# Side-chain replacements in a minibinder against a Knr4/Smi1-like protein

The target is a Knr4/Smi1-like domain-containing protein.

Target sequence: MSSNDDQIAQAESRLGVRFPADYRTFLATGGSVSRFVLSADDFLMINAIEELVDVNEAGDIHERFPGGVVIGRDGDREMLTYDFRQEPPALFLLDNSAQDWSAAIHQATLLTTLLEQFPEHGWNWDDQEPATQ

Starting binder sequence: MKEVGKIFNQIFDLAQKITKNSEVIIDLYRFLKAVFELLKAADEETREEIIEELREMKEEFEEDLKEVLEEERRRGGGSHNQ

The two are predicted to dock like this:
Amino acid sequence: MSSNDDQIAQAESRLGVRFPADYRTFLATGGSVSRFVLSADDFLMINAIEELVDVNEAGDIHERFPGGVVIGRDGDREMLTYDFRQEPPALFLLDNSAQDWSAAIHQATLLTTLLEQFPEHGWNWDDQEPATQ
Amino acid sequence: MKEVGKIFNQIFDLAQKITKNSEVIIDLYRFLKAVFELLKAADEETREEIIEELREMKEEFEEDLKEVLEEERRRGGGSHNQ
């Protein structure tokens, strides 16, 4: 298929996790995503496999968010992050200044579900999103 | 304004063909977001003119990228060193 399979396995080893099947398939097909949704004024970027380890080893992600693996961003303050403390791991938004999981905002259990709903709905902010926005 | 989102996403698709660097993509997003905010503030006539210019620039970017990638295939043959 591609050298991506080796990179994916290396990332799993370095990060100490086993990626969900749909995310692994996304990465193996050369996936990365940048998507702007005009109606919600939201943006989604999902990192390519080449950056995944570096993104997670930069800063103190492991210390602040045990079990967390960052896979993307909203282009501003939020990081799209798997929570591997649970099985299956689910996707949350974490503010880049947060010090723990307490303010995480649930998005989806499956990446494919998030990608399917994103063009119509953008991010899910209803988990006590500050109304000041 | 509906077309602005489509044009922006086409620009992201093109940019991802030449870079995997997320910092570059985020910088591009910040730039396009600023353009979007200006478009929201512009009157209808000015907005329409800017949207047409964006479409033309995106088409030129796509054409130029195609030519660069085709030329690299002819010259480089896929072999490359650091």
């Amino acid at each position: 298929m591609s050298s991506n399979d080796d990179q994916i396995a290396q990332a799993e080893s370095r990060l100490g996790v086993r990626f969900p099947a749909d995310y692994r398939t996304f990465l193996a097909t050369g996936g990365s995503v940048s998507r702007f949704v005009l109606s919600a004024d939201d943006f989604l970027m999902i990192n390519a496999i080449e950056e995944l380890v570096d993104v997670n080893e930069a800063g103190d992600i492991h210390e602040r968010f045990p079990g967390g693996v960052v896979i993307g961003r909203d282009g501003d303050r939020e990081m799209l992050t798997y929570d591997f403390r649970q099985e299956p791991p689910a996707l949350f938004l974490l503010d880049n200044s947060a010090q723990d999981w307490s303010a995480a905002i649930h998005q989806a259990t499956l990446l494919t579900t998030l990608l399917e709903q994103f063009p119509e709905h953008g991010w899910n902010w209803d988990d006590q999103e500050p109304a000041t926005q | 304004m509906k077309e602005v989102g489509k044009i922006f996403n086409q620009i992201f698709d093109l940019a991802q063909k030449i870079t995997k660097n997320s910092e570059v993509i985020i910088d591009l997003y910040r730039f396009l977001k600023a353009v979007f905010e200006l478009l929201k503030a512009a009157d209808e006539e000015t907005r329409e003119e800017i949207i047409e210019e964006l479409r033309e620039m995106k088409e030129e970017f796509e054409e130029d990228l195609k030519e660069v990638l085709e030329e690299e295939r002819r010259r480089g043959g896929g072999s490359h060193n650091q």

All structures and binding outcomes here are computed predictions, not assay results.

## 1. S22->H/K33->R

Q: If S22->H/K33->R goes into the binder, is the predicted complex more or less stable?

A: Far less stable, so the starting design remains the current lead. On binder helix 2, S22 rests against target M45 and hydrogen-bonds to target E51, while K33 forms a salt bridge with target D41. The variant cannot be placed reliably on the target. Histidine may be too bulky for the serine's site, but the two replacements cannot be judged separately.

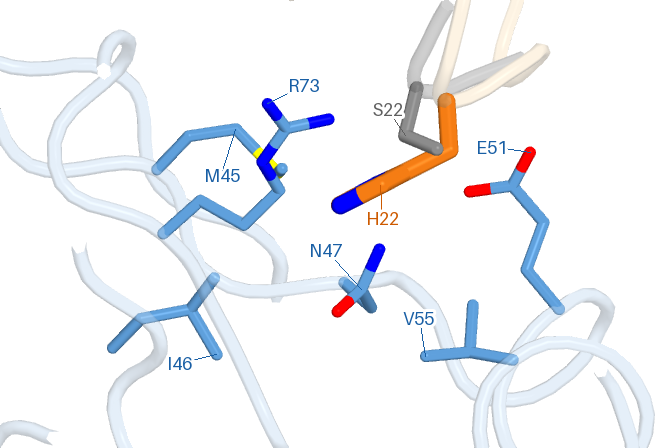
S22->H laid onto the earlier design's pose, with the old side chain gray, the new one orange and target residues, including M45 and E51, blue. Dashes in these pictures mark polar contacts in a single prediction; some don't hold up in repeat predictions, and the text doesn't count them.

## 2. N9->W

Q: Is predicted binding better after N9->W, or not?

A: Not. It is far worse. N9, on binder helix 1, lies against target R35 and F36 and hydrogen-bonds to the latter's backbone. With tryptophan, no dependable binding arrangement emerges. The large ring probably cannot reproduce the small amide's bond.

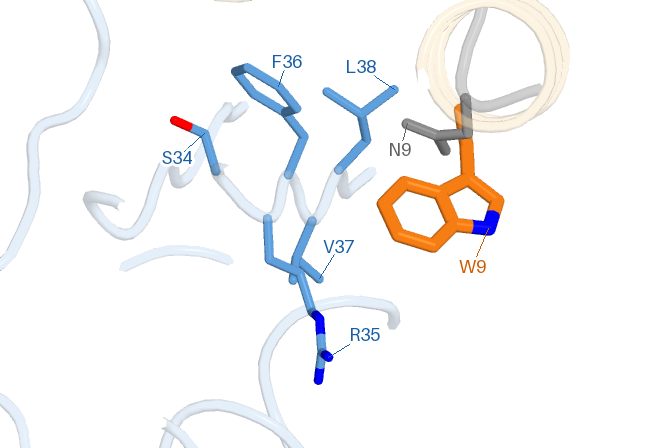
N9->W beside target R35, F36 and V37.

## 3. I26->R

Q: True or false: the I26->R variant is predicted to bind less tightly than the current lead.

A: True, and by a wide margin. I26, on binder helix 2, makes a nonpolar contact with target M45. The variant's position on the target is uncertain, but a long, positively charged side chain plausibly suits this spot poorly, especially with target R73 nearby.

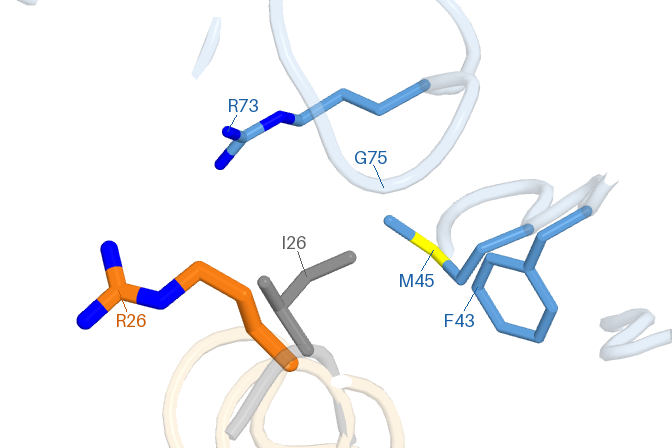
I26->R laid onto the earlier design's pose, with target F43, M45, R73 and G75.

## 4. N21->S/L69->E

Q: Is the N21->S/L69->E variant expected to bind less or more avidly than the current lead?

A: About equally avidly, so the starting design stays. Binder loop position 21 only grazes target E51 as either asparagine or serine, and position 69, on helix 3, has no lasting target contact in either form. Some contacts shift elsewhere, with no evident net effect.

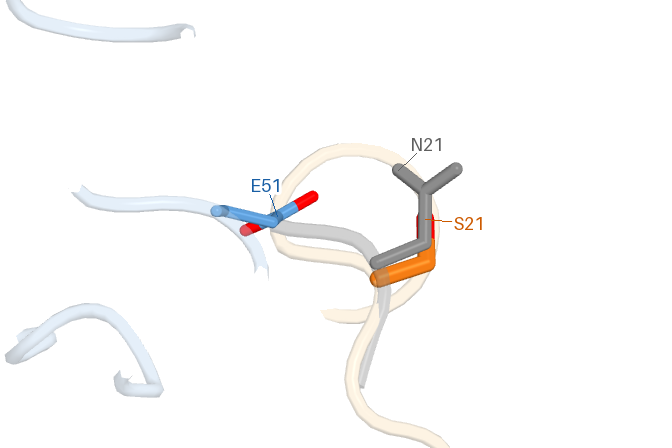
N21->S beside target E51.

## 5. G5->E

Q: Rate G5->E for predicted binding: helps, hurts, or neutral?

A: Helps, and this variant becomes the current lead. G5, on binder helix 1, hardly reaches target F36. Glutamate lies against target V37 and L38 and hydrogen-bonds to the L38 backbone. Its carboxylate is well suited to accepting a bond from a backbone NH, which may outweigh the salt bridges lost elsewhere, from binder K20 to target E50 and from binder E23 to target R73.

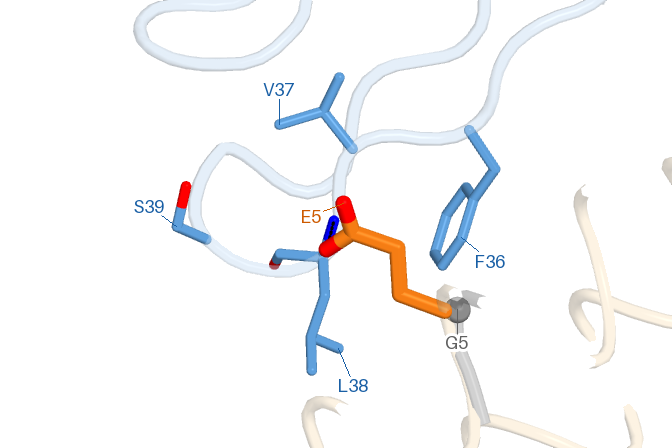
G5->E with target F36, V37, L38 and S39.

## 6. I25->R/I26->M

Q: Does I25->R/I26->M give better predicted affinity than the current lead has?

A: Yes, better affinity is predicted, and both replacements join E5 in the current lead. On binder helix 2, I25 only brushes target S34, F43 and M45. Arginine rests on M45 and hydrogen-bonds to target S34 and the backbones of V33 and I46. Next door, methionine keeps the isoleucine's contacts with target M45 and G75 and adds F43 and R73. Arginine's far-reaching donors and methionine's flexibility could both contribute, and this variant does not separate them.

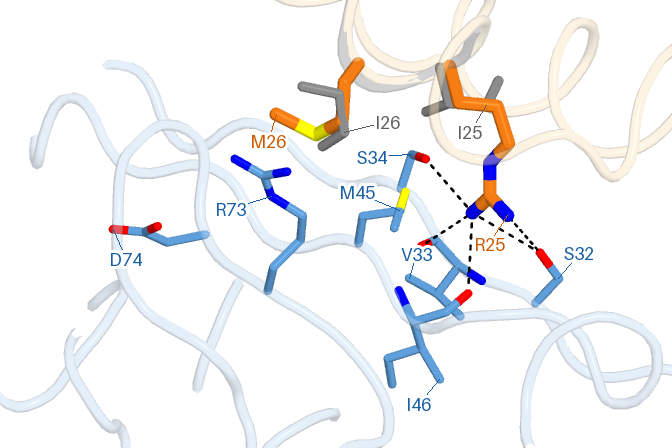
I25->R/I26->M with target V33, S34, M45, I46 and R73.

## 7. N9->W

Q: If N9->W goes into the updated lead, is the modelled complex more or less stable?

A: Far less stable, so N9 stays. This time tryptophan sits against target R35 and F36, as asparagine does, but without the hydrogen bond to the F36 backbone. Binder E5 also loses its bond to the backbone of target L38. Surface contact alone apparently cannot substitute for these polar links.

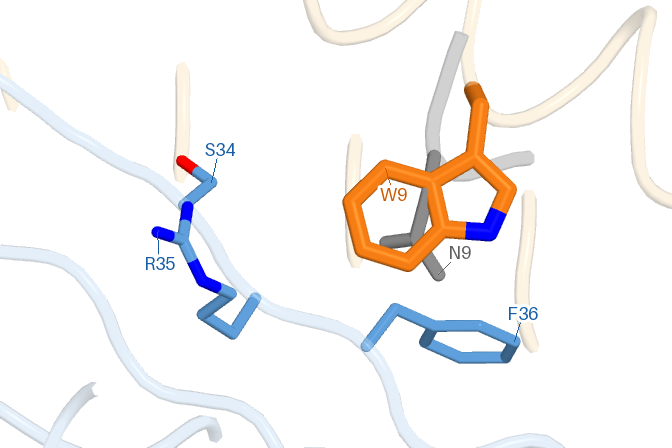
N9->W with target S34, R35 and F36.

## 8. Q16->N/R25->I

Q: Is computed binding better after Q16->N/R25->I, or not?

A: Not. It is worse, and the current lead stands. Q16, on binder helix 1, hydrogen-bonds to the backbones of target S32, V33 and S34, and the shorter asparagine still bonds to S32 and S34. Isoleucine at binder position 25 keeps contact with target M45 but has none of arginine's hydrogen bonds. That loss is a plausible cause, though the paired replacements leave the blame unsettled.

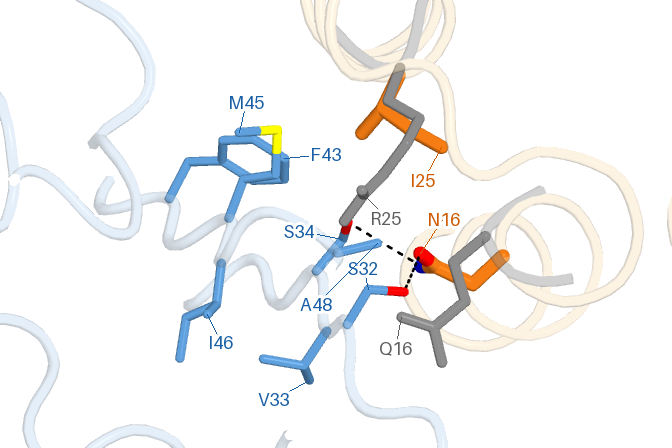
Q16->N/R25->I with target S32, V33, S34, M45 and I46.

## 9. N21->K

Q: True or false: the N21->K variant is expected to bind less tightly than the current lead.

A: False; predicted binding is roughly equal, and N21 stays. Lysine, like asparagine, only skims target E51 from the binder's loop. Despite their opposite charges, no salt bridge appears, which suggests that this position is too peripheral to add much.

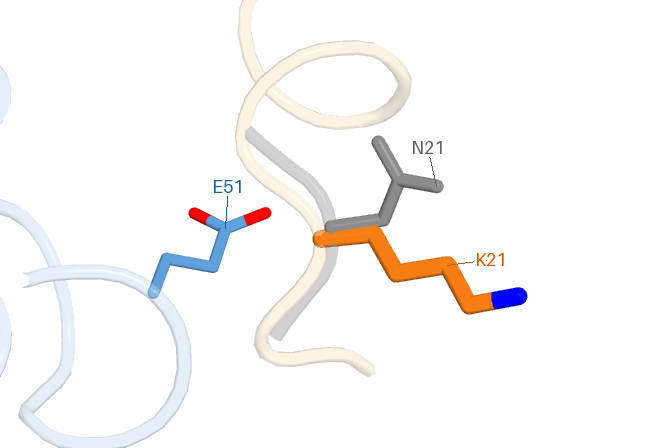
N21->K beside target E51.

## 10. F12->L/R30->K

Q: May I ask whether the F12->L/R30->K variant is predicted to bind less or more avidly than the current lead?

A: About equally avidly, and neither replacement is kept. F12, on binder helix 1, touches target S34, F36 and F43, whereas leucine retains only F43. On helix 2, R30 sits near the similarly charged target R73, whereas lysine has no persistent target contact. Reduced repulsion may offset reduced packing, or each change may simply matter little.

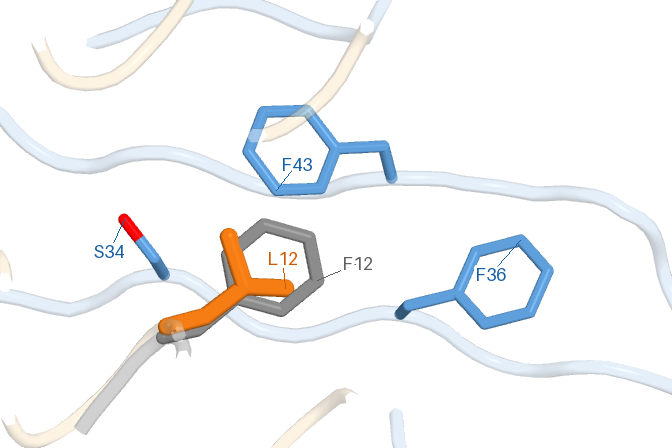
F12->L with target S34, F36 and F43.

## 11. Q16->H/K20->D

Q: Rate Q16->H/K20->D for modelled binding: helps, hurts, or neutral?

A: Hurts greatly, so both are dropped. Histidine leans on target S32 without any of glutamine's hydrogen bonds, and binder R25 loses its bond to the backbone of target V33. In the binder's loop, aspartate keeps lysine's contact with target A48 but brings a negative charge close to target E50. Lost hydrogen bonding, charge repulsion or both could be responsible.

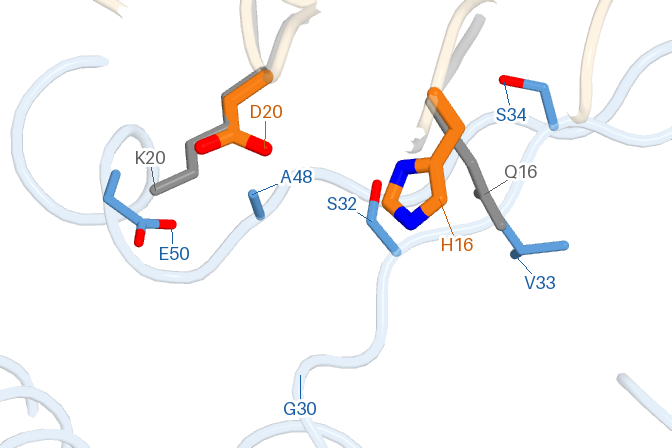
Q16->H/K20->D with target S32, V33, S34, A48 and E50.

## 12. F12->L/R25->V

Q: Does F12->L/R25->V give better computed affinity than the current lead has?

A: No, computed affinity is poorer, and the lead is unchanged. Leucine makes only glancing contact with target S34 and F43, where phenylalanine rests on both and on target F36. Valine touches target M45 but cannot supply arginine's hydrogen bonds. Since F12->L is tolerated in variant 10, albeit with another partner, R25->V is the likelier cause.

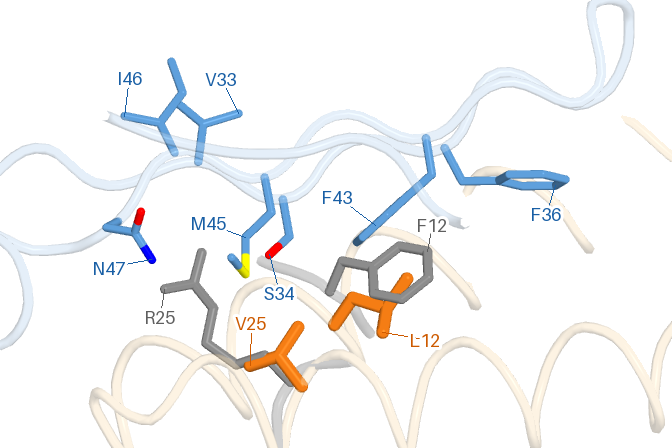
F12->L/R25->V with target S34, F36, F43, M45 and I46.

## 13. N9->S

Q: If N9->S goes into the binder, is the predicted complex more or less stable?

A: Far less stable, so N9 stays again. Serine holds no steady contact with the target, giving up both the packing against R35 and F36 and the bond to the F36 backbone. Binder E5 also loses its bond to target L38. With a larger and a smaller residue both faring badly, the site seems to need asparagine's particular reach and amide group.

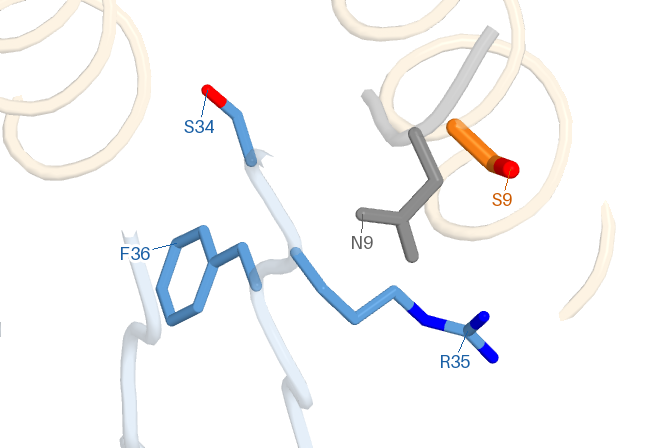
N9->S with target S34, R35 and F36.

## 14. M1->Y/E5->F

Q: Is modelled binding better after M1->Y/E5->F, or not?

A: Not. It is much worse, and neither is adopted. Binder M1 scarcely meets target L38, and tyrosine finds no stable contact. Phenylalanine at position 5 lies against target F36, L38 and S39 but cannot make glutamate's hydrogen bond to the L38 backbone. Binder N9 also loses contact with target R35. The missing bond is a likely cause, although a cost from M1->Y cannot be excluded.

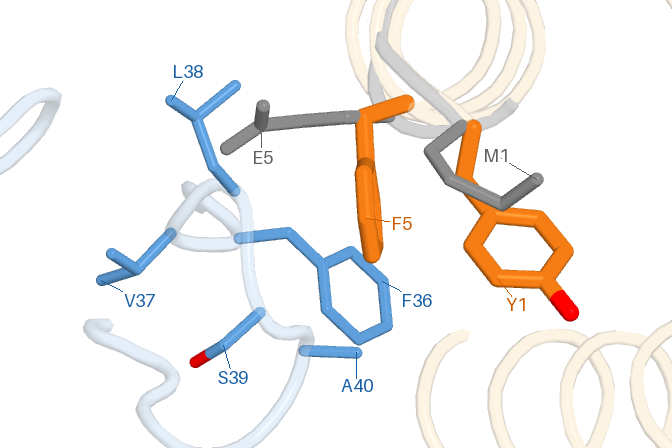
M1->Y/E5->F with target F36, V37, L38 and S39.

## 15. R25->K

Q: True or false: the R25->K variant is predicted to bind less tightly than the current lead.

A: True, so R25 stays. Lysine keeps the positive charge but only grazes target S32 and S34, losing the hydrogen bonds to V33, S34 and I46 and the packing against M45. This single replacement suggests that arginine's value lies in its reach and its flat, donor-rich guanidinium group, more than in charge alone.

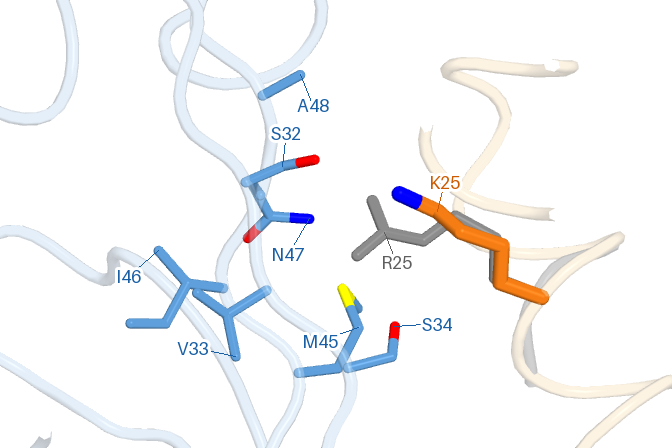
R25->K with target S32, V33, S34, M45 and I46.

## 16. Q16->N

Q: Is the Q16->N variant expected to bind less or more avidly than the current lead?

A: More avidly, and it becomes the current lead. Glutamine's hydrogen bonds to the backbones of target S32, V33 and S34 give way to an asparagine bond to S34. These contacts do not explain the gain, though a shorter side chain may cost less to hold in place. The result also points to R25->I as the harmful replacement in variant 8.

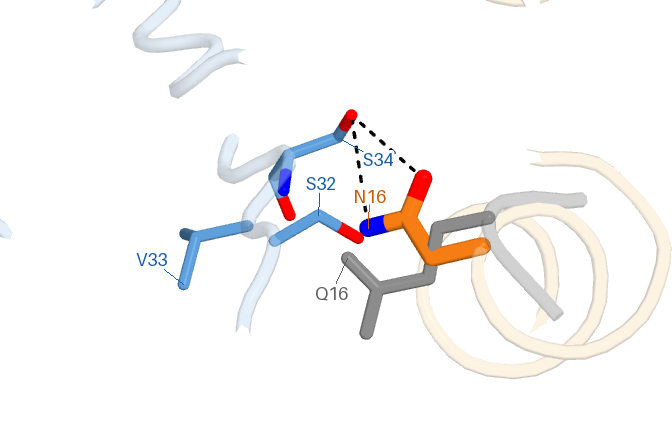
Q16->N with target S32, V33 and S34.

## The final design and what the target wants

The best design overall carries G5->E/Q16->N/I25->R/I26->M and is predicted to bind far better than the starting design, with a confidently modelled interface.

Final sequence: MKEVEKIFNQIFDLANKITKNSEVRMDLYRFLKAVFELLKAADEETREEIIEELREMKEEFEEDLKEVLEEERRRGGGSHNQ

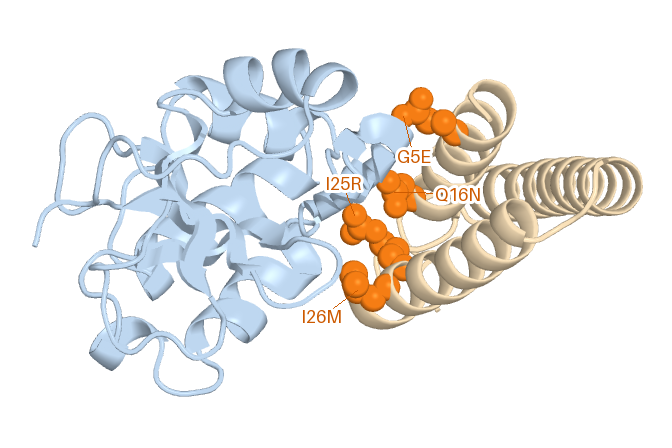
The whole final complex, with the target pale blue, the binder pale orange and side chains that differ from the start as orange spheres.

The predictions favor polar side chains that reach the target's backbone: glutamate at binder position 5 for target L38, asparagine at 9 for target F36, and arginine at 25 for target V33 and I46. At binder position 16, they prefer asparagine, bonded to target S34, over glutamine.

They also favor an uncharged, nonpolar side chain such as methionine at binder position 26, beside target F43 and M45. Binder F8, F12, Y29 and F36 cover the patch formed by target F36, L38 and F43, while binder S22 and K33 pair with target E51 and D41, although no variant tests these residues individually.

The predictions argue against tryptophan or serine at binder position 9, lysine at 25 and arginine at 26. Paired replacements add less certain warnings against phenylalanine at 5, histidine at 16 or 22, isoleucine or valine at 25, and an acidic residue at 20, near target E50. The replacements tried at binder positions 21 and 69, which have little or no target contact, offer no predicted benefit.